The starting design was a 93-residue minibinder that laid two helices against a bacterial AMP-binding protein, or possibly just one domain of it. Every structure and effect described here came from computational prediction and scoring of the interface, and none was measured.

Target sequence: YEDERLTYAELNRRANQLAHHLKGMGVGPEVRVGLCVERSLELVVSVLGILKAGGVYVPLDASYPLERLTWMKAEAGVALLVAQEKLADEVAAGGELVVCVDTEWGTQIALQPESTPVA

Starting design: NYEDEFRVESLASQIRFVKIVIELLEDLIRRLRRALKRYEEAGGGNPSPEEQVTRDLLAYVEDVVKREKARLAALKRSRAAAKAEKRRNEAQQ

Predicted starting complex, target first:
Amino acid sequence: YEDERLTYAELNRRANQLAHHLKGMGVGPEVRVGLCVERSLELVVSVLGILKAGGVYVPLDASYPLERLTWMKAEAGVALLVAQEKLADEVAAGGELVVCVDTEWGTQIALQPESTPVA
Amino acid sequence: NYEDEFRVESLASQIRFVKIVIELLEDLIRRLRRALKRYEEAGGGNPSPEEQVTRDLLAYVEDVVKREKARLAALKRSRAAAKAEKRRNEAQQ
Repeated sequence: YEDERLTYAELNRRANQLAHHLKGMGVGPEVRVGLCVERSLELVVSVLGILKAGGVYVPLDASYPLERLTWMKAEAGVALLVAQEKLADEVAAGGELVVCVDTEWGTQIALQPESTPVA
Repeated sequence: NYEDEFRVESLASQIRFVKIVIELLEDLIRRLRRALKRYEEAGGGNPSPEEQVTRDLLAYVEDVVKREKARLAALKRSRAAAKAEKRRNEAQQ
């Protein structure tokens, strides 16, 4: 939106592809996904993708100390992270699966189906 | 004591984030509605695949915004409850 122009069909396709990727990683009902993406088109795609997969996003603020982020992830029961690559190291404590929405599109996410995932 | 403060601050951060999401999605809704209006003014009857995707996306995003607004209200209630709990704990000291 602010940084990139996409057709609405392409926006929908990207959200569907992310949703399929997340479902393949175990995202579904009651699965909580940590979300660390700045205000951008990627944020919209990420939110829609997580919700289309049936999951729940949990906002994580990269400016918080790692101790607070660790507490927040444990309290919310976060299973994996969706983040921008530049922020991933600030919110990951190691051992978590991280999807970098701004860099993985050309390799892993783009290979996913573009159809609306079944709930 | 520190948990009480972390809880209130975590909820405040989530509230700010969800407000941003709602703003972006409401802007997307406005844009989708404008695009559909242009399709209707130009279209002769049979909607294109692009028009149908736009209609389906609009309906979905409208539902998401409704759910996100409900989540925002619940977060605000949780923050109020967390602040009240913090005050009770401080008063017992």

The binder's first helix supplied most of the contacts. At its centre, Phe17 lay against the target's Leu35, Leu43, Tyr57 and Pro59, while Val21 and Leu24 extended the hydrophobic contact over target Val47, Leu43 and Val44. The binder's Phe6 met target Arg68 and Trp71 at one end, and its Leu28, Arg31 and Leu32 gathered around target Tyr8 at the other. Binder Arg7 and Glu23 formed salt bridges with target Glu75 and Arg39, respectively.

On the second helix, Val53, Leu57, Tyr60 and Val64 ran along a helical part of the target, and Glu68 and Arg71 both hydrogen-bonded to Tyr57 on a target strand. Each step mutated the incumbent, meaning the best design up to that point, and was judged against it.

## Step 1: positions 19 and 31

The predicted consequence of mutating lysine 19 to glutamate and arginine 31 to lysine was preserved binding. Binder position 19 had no stable contact with the target under either charge. Lys31 leaned on target Tyr8 as the arginine had, probably because both offer an aliphatic stalk to an aromatic ring. Neither mutation was kept.

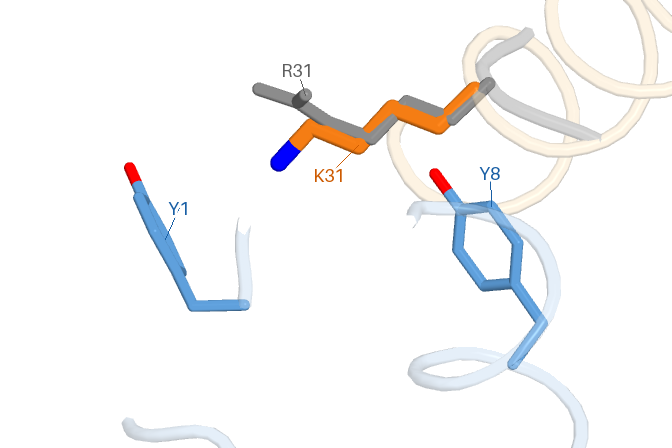
Arginine 31 to lysine near target Tyr1 and Tyr8, with the old side chain gray, the new one orange and target residues blue. Here and below, any dashes link polar atoms that lie close in one sampled model; only those that persist from model to model count as bonds in the text.

## Step 2: positions 53 and 57

No effect on affinity was expected from valine 53 to phenylalanine together with leucine 57 to phenylalanine. Binder Phe53 added target Tyr8 to the valine's contacts with Ala9 and Asn12, and Phe57 reached beyond Asn12 to Tyr8, Leu11 and Leu48. Binder Glu9 and Val64 also gained contacts, but Tyr60 lost its hydrogen bond to the backbone of target Lys52. The gains and the loss may have cancelled, and the incumbent stayed.

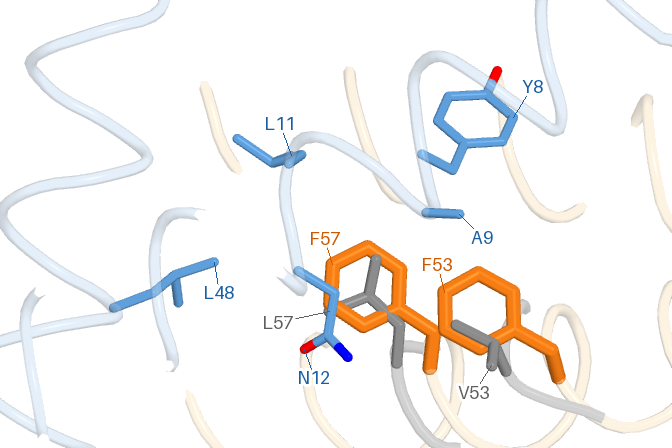
Valine 53 and leucine 57 to phenylalanine, beside target Tyr8, Ala9, Leu11, Asn12 and Leu48.

## Step 3: position 3

Glutamate 3 to valine was expected to leave the complex with the target unchanged. Both side chains only grazed target Trp71, so the more hydrophobic one presumably had too little surface to bury. The mutation was set aside.

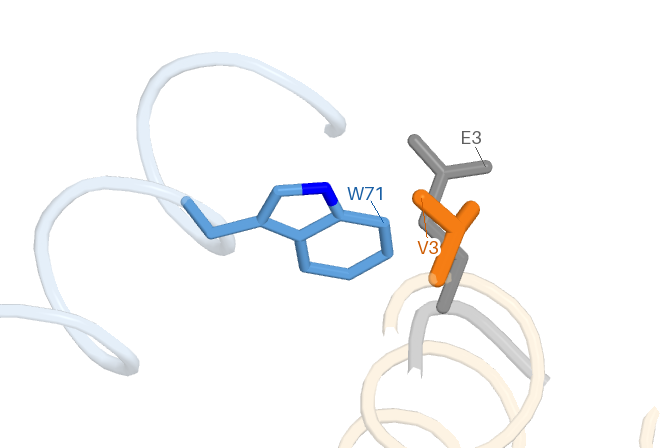
Glutamate 3 to valine, near target Trp71.

## Step 4: position 88

Against the target, the arginine 88 to alanine variant was predicted to perform on par with the incumbent. This position, late in the binder's second helix, made no lasting target contact before or after. Binder Arg71 stopped resting against target Tyr57, though it retained its hydrogen bond, at no evident cost. Arg88 remained.

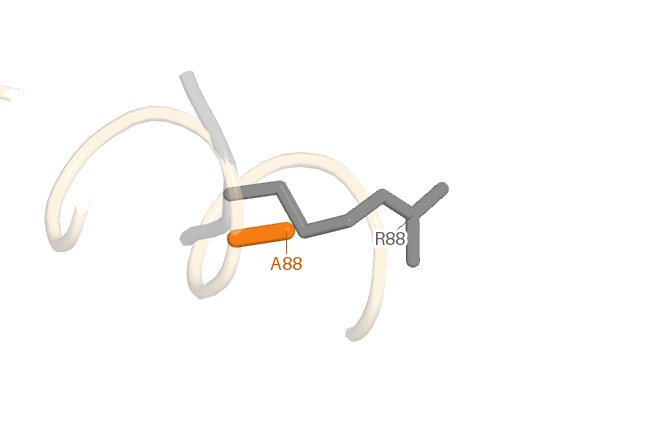
Arginine 88 to alanine, with no target residue close enough to be drawn.

## Step 5: position 6

Phenylalanine 6 to methionine seemed not to matter for predicted binding. The binder's ring had touched target Arg68 and Trp71, whereas methionine touched only Trp71. A flexible, sulfur-containing chain can lie well on an indole ring, which may explain why it sufficed. The incumbent was unchanged.

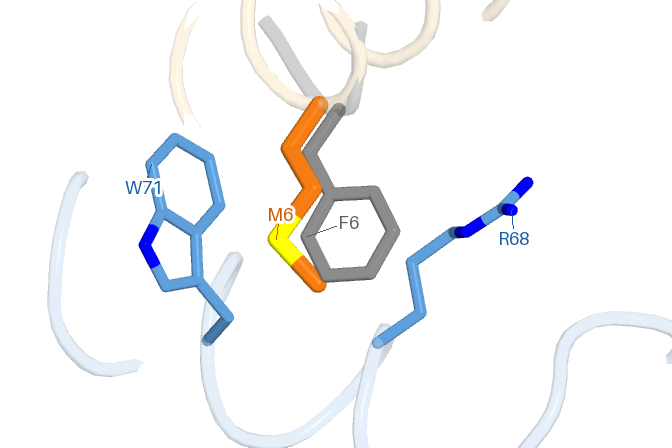
Phenylalanine 6 to methionine, beside target Arg68 and Trp71.

## Step 6: position 16

Mutating arginine 16 to methionine preserved binding in the model. The binder's arginine had merely brushed target Tyr64, and methionine found no consistent partner. The positive charge apparently contributed little at this edge of the interface, and the mutation was not adopted.

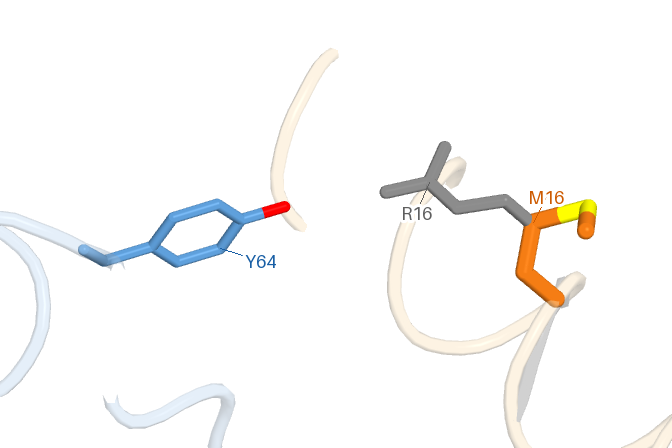
Arginine 16 to methionine, near target Tyr64.

## Step 7: positions 6 and 68

The computed effect on affinity of phenylalanine 6 to tyrosine with glutamate 68 to phenylalanine was detrimental. Binder Tyr6 retained the contacts with target Arg68 and Trp71. Binder Phe68 lay against target Val47 and Tyr57 but could not replace the glutamate's hydrogen bond to Tyr57. The binder's Arg71 also lost both its backbone hydrogen bond and its packing with that tyrosine, and its Gln14 left target Pro59.

The losses pointed toward position 68, although a paired change could not settle the cause. Both mutations were dropped.

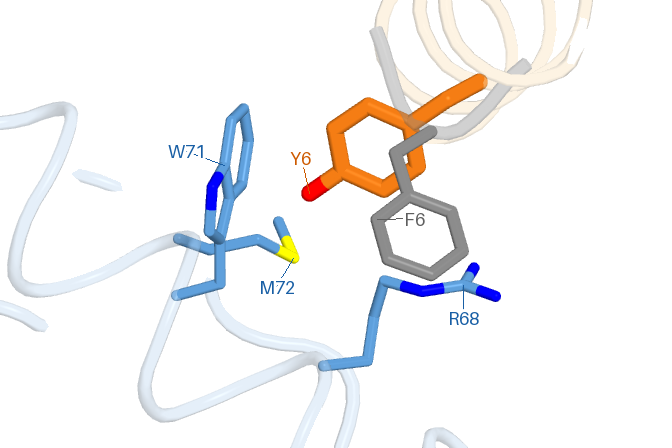
Phenylalanine 6 to tyrosine, with target Arg68, Trp71 and Met72.

## Step 8: position 68

Glutamate 68 to leucine was expected to weaken the complex. Leucine still touched target Tyr57, but the hydrogen bond was gone, and binder Arg71 again lost both of its interactions with that residue. This single mutation showed that position 68 alone could produce the pattern seen in step 7.

The carboxylate probably did two jobs, bonding to the tyrosine and holding Arg71 in place about one helical turn away. Neither hydrophobic replacement could do either, and Glu68 stayed.

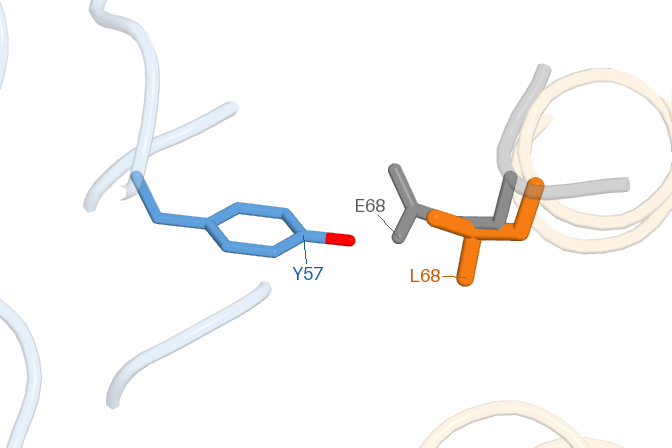
Glutamate 68 to leucine, beside target Tyr57.

## Step 9: position 6

The phenylalanine 6 to leucine variant was modelled as performing about as well as the incumbent. Leucine reached both target Arg68 and Trp71, which suggested, as methionine had, that this site did not need an aromatic ring. Binder Arg71 lost its packing against target Tyr57 but not its hydrogen bond. The starting design remained the incumbent.

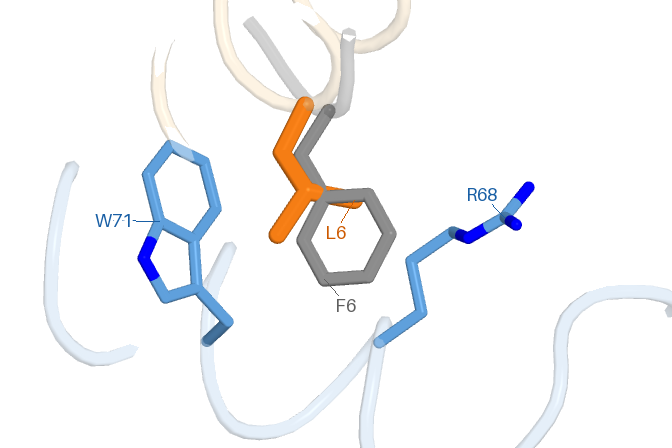
Phenylalanine 6 to leucine, beside target Arg68 and Trp71.

## Step 10: positions 6 and 53

Phenylalanine 6 to methionine combined with valine 53 to tryptophan seemed to help predicted binding. Binder Met6 again touched only target Trp71. Trp53 rested on target Ala9 and gave up the valine's contact with Asn12, while binder Tyr39 gained a contact with target Arg5.

Because Met6 alone had been neutral, the tryptophan was the likelier source of the gain, alone or in combination. Its broad ring may have covered the small alanine well, but bulk was no guarantee, since the pair containing Phe53 had brought no benefit. The double mutant became the incumbent.

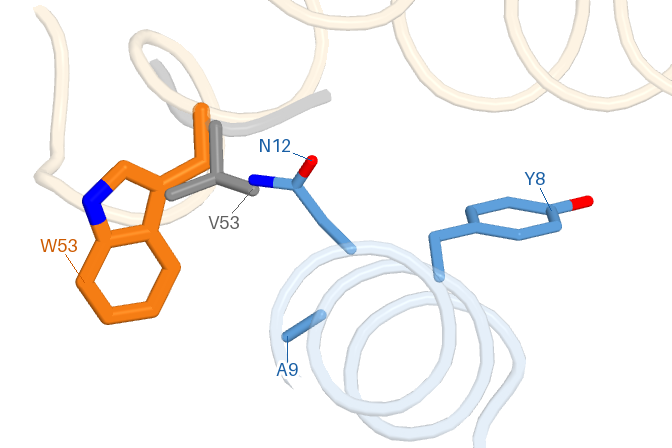
Valine 53 to tryptophan, with target Tyr8, Ala9 and Asn12.

## Step 11: positions 16 and 25

The consequence of arginine 16 to histidine with leucine 25 to lysine was greatly weakened binding in the prediction. Binder Arg16 had lain just within reach of target Asp61 and Tyr64, and Leu25 had lightly touched target Val44 and Leu48. The mutant could not be placed reliably on the target, so its contacts could not be read.

A charge beside that hydrophobic patch was the more plausible culprit, given that position 16 had tolerated methionine, but neither mutation was tested alone. Both were discarded.

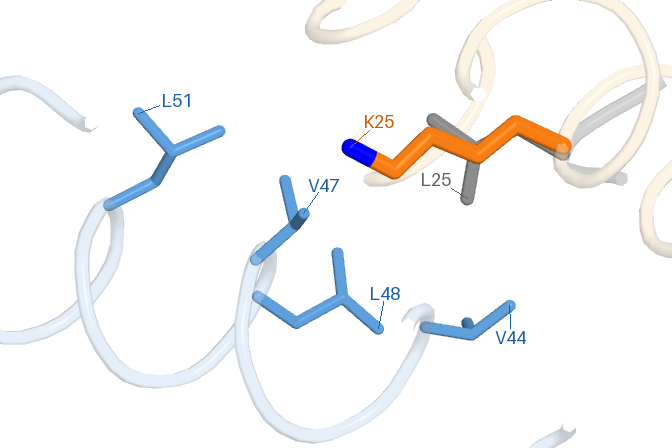
Leucine 25 to lysine, near target Val44, Val47, Leu48 and Leu51.

## Step 12: positions 3 and 66

Glutamate 3 to valine with lysine 66 to arginine had no expected effect on affinity. Binder Val3 again only skimmed target Trp71, and position 66 engaged the target with neither basic residue. The salt bridge from binder Arg7 to target Glu75, absent in the incumbent, reappeared without discernible benefit. The pair was not carried forward.

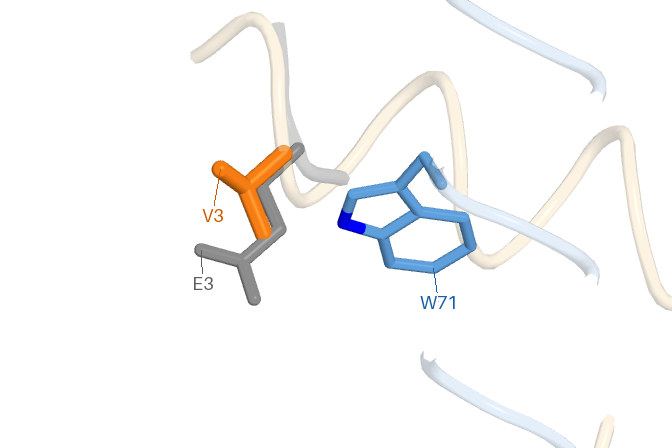
Glutamate 3 to valine, shown with target Trp71.

## Step 13: position 28

Leucine 28 to phenylalanine was expected to strengthen the complex. Both side chains sat against target Tyr8 and Leu11, and binder Tyr39 lost its contact with target Arg5, so the set of partners did not explain the gain. The larger, flatter ring may have filled the same space more completely and made a favorable aromatic contact with Tyr8. Phe28 joined Met6 and Trp53 in the new incumbent.

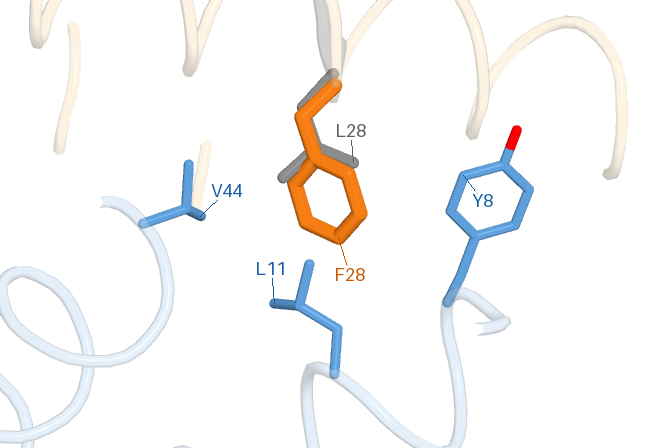
Leucine 28 to phenylalanine, among target Tyr8, Leu11 and Val44.

## Step 14: position 5

The glutamate 5 to threonine variant was predicted to match the incumbent against the target. Although next in sequence to the binder's Met6, neither residue held a target contact, so removing the charge probably changed little at the interface. Glu5 was retained.

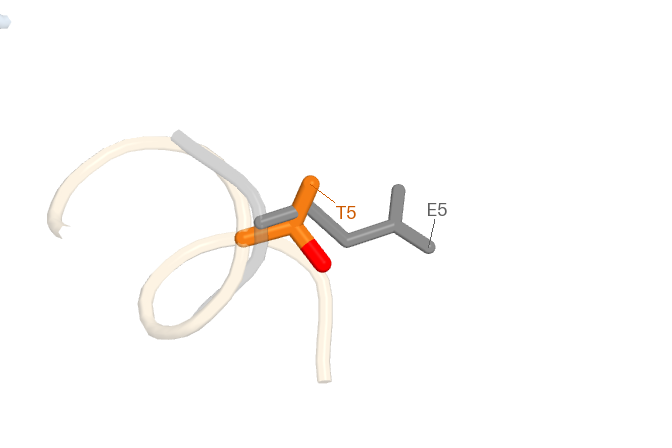
Glutamate 5 to threonine, with no target residue near enough to appear.

## Step 15: positions 14 and 60

Glutamine 14 to methionine with tyrosine 60 to phenylalanine seemed to hurt modelled binding. Binder Met14 kept the contact with target Pro59. Phe60 stayed on target Lys52 and added Leu48, while binder Val64 lost its own contact with Leu48.

Both mutations removed polar groups, but neither original residue had a stable hydrogen bond to the target in the incumbent. The contacts therefore gave no clear explanation, and neither mutation could be singled out. The pair was rejected.

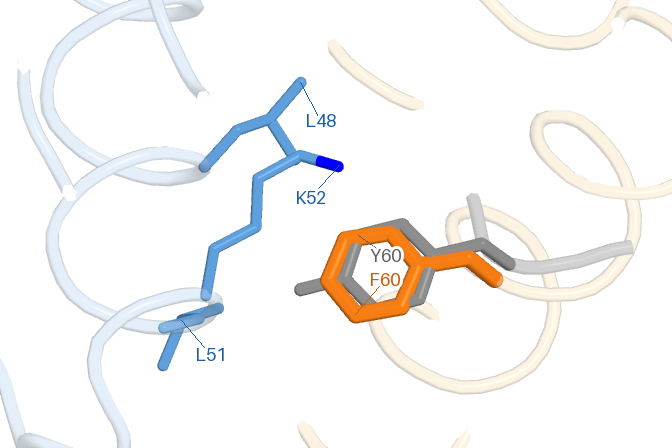
Tyrosine 60 to phenylalanine, with target Leu48, Leu51 and Lys52.

## Step 16: position 16

The computed consequence of arginine 16 to lysine was preserved binding. The binder's arginine had made only a glancing contact with target Asp61, and lysine made no persistent one. As with methionine, losing such a marginal contact appeared to cost little. The incumbent stood.

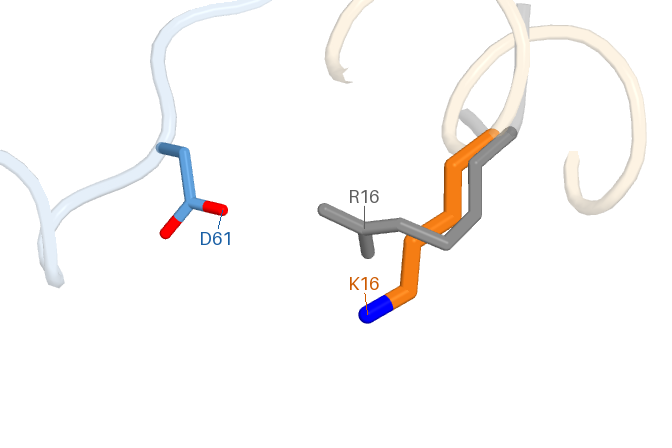
Arginine 16 to lysine, near target Asp61.

## Step 17: position 18

The predicted effect on affinity of valine 18 to alanine was detrimental. The binder's valine had touched target Tyr57 only lightly in the incumbent, and alanine fell short of it. Binder Arg71 also shifted its hydrogen bond from that tyrosine's backbone to its side chain. Valine may have filled space that supported the arrangement around Tyr57, and it was kept.

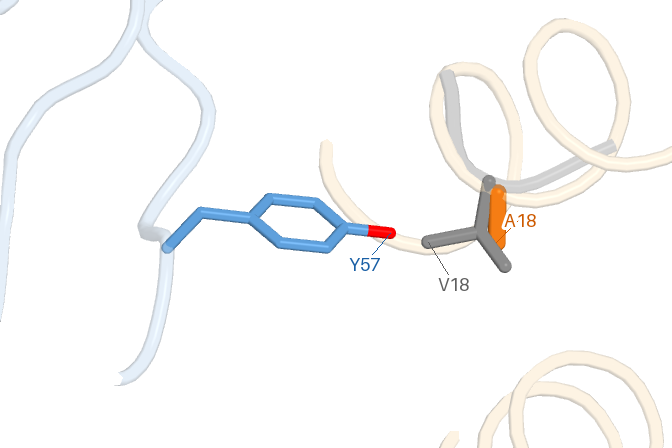
Valine 18 to alanine, beside target Tyr57.

## Step 18: position 71

Arginine 71 to glutamate was expected to weaken the complex severely. The binder's arginine had packed against target Tyr57 and hydrogen-bonded to its backbone, whereas glutamate held no contact with the target. A shorter, negative side chain cannot donate a hydrogen bond to a backbone carbonyl, and it may also have repelled binder Glu68. The mutation was rejected.

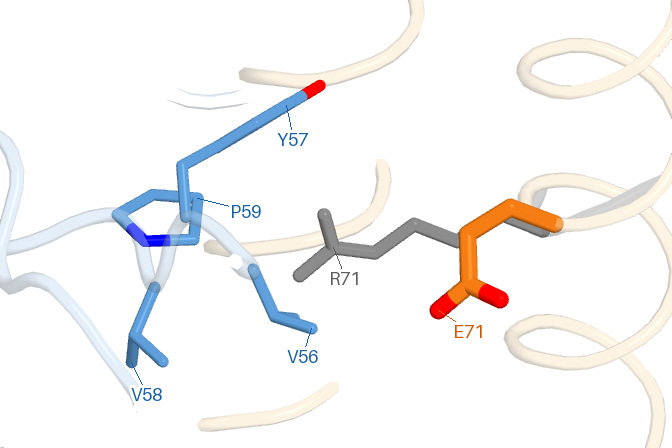
Arginine 71 to glutamate, with target Val56, Tyr57, Val58 and Pro59.

## What the predictions favored

The best design overall came from step 13 and carried phenylalanine 6 to methionine, leucine 28 to phenylalanine and valine 53 to tryptophan. It was predicted to bind better than the start, with a confidently modelled interface.

Final design: NYEDEMRVESLASQIRFVKIVIELLEDFIRRLRRALKRYEEAGGGNPSPEEQWTRDLLAYVEDVVKREKARLAALKRSRAAAKAEKRRNEAQQ

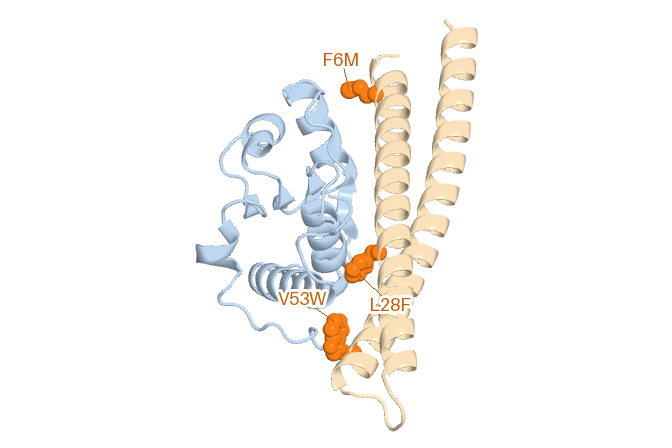
The whole final complex, with the target pale blue, the binder pale orange and the side chains that differ from the start as orange spheres.

The favored binder had a hydrophobic centre of Phe17, Ile20, Val21 and Leu24, flanked by the Glu23 salt bridge to target Arg39, although none of these positions was varied. The gains came with large aromatics facing the target's Tyr8, Ala9 and Leu11: phenylalanine at binder position 28 and, less cleanly isolated, tryptophan at 53. Binder position 6 accepted phenylalanine, leucine or methionine against target Trp71, while the changes at 3, 5, 19, 31, 66 and 88, and lysine or methionine at 16, made little difference.

Around target Tyr57, the predictions favored the binder's hydrogen-bonding Glu68 and Arg71, with Val18 alongside. They argued against a hydrophobic residue at 68, a shortened side chain at 18 and especially a charge reversal at 71. On the less certain evidence of paired mutations, they also favored keeping position 25 hydrophobic and leaving Gln14 and Tyr60 in place.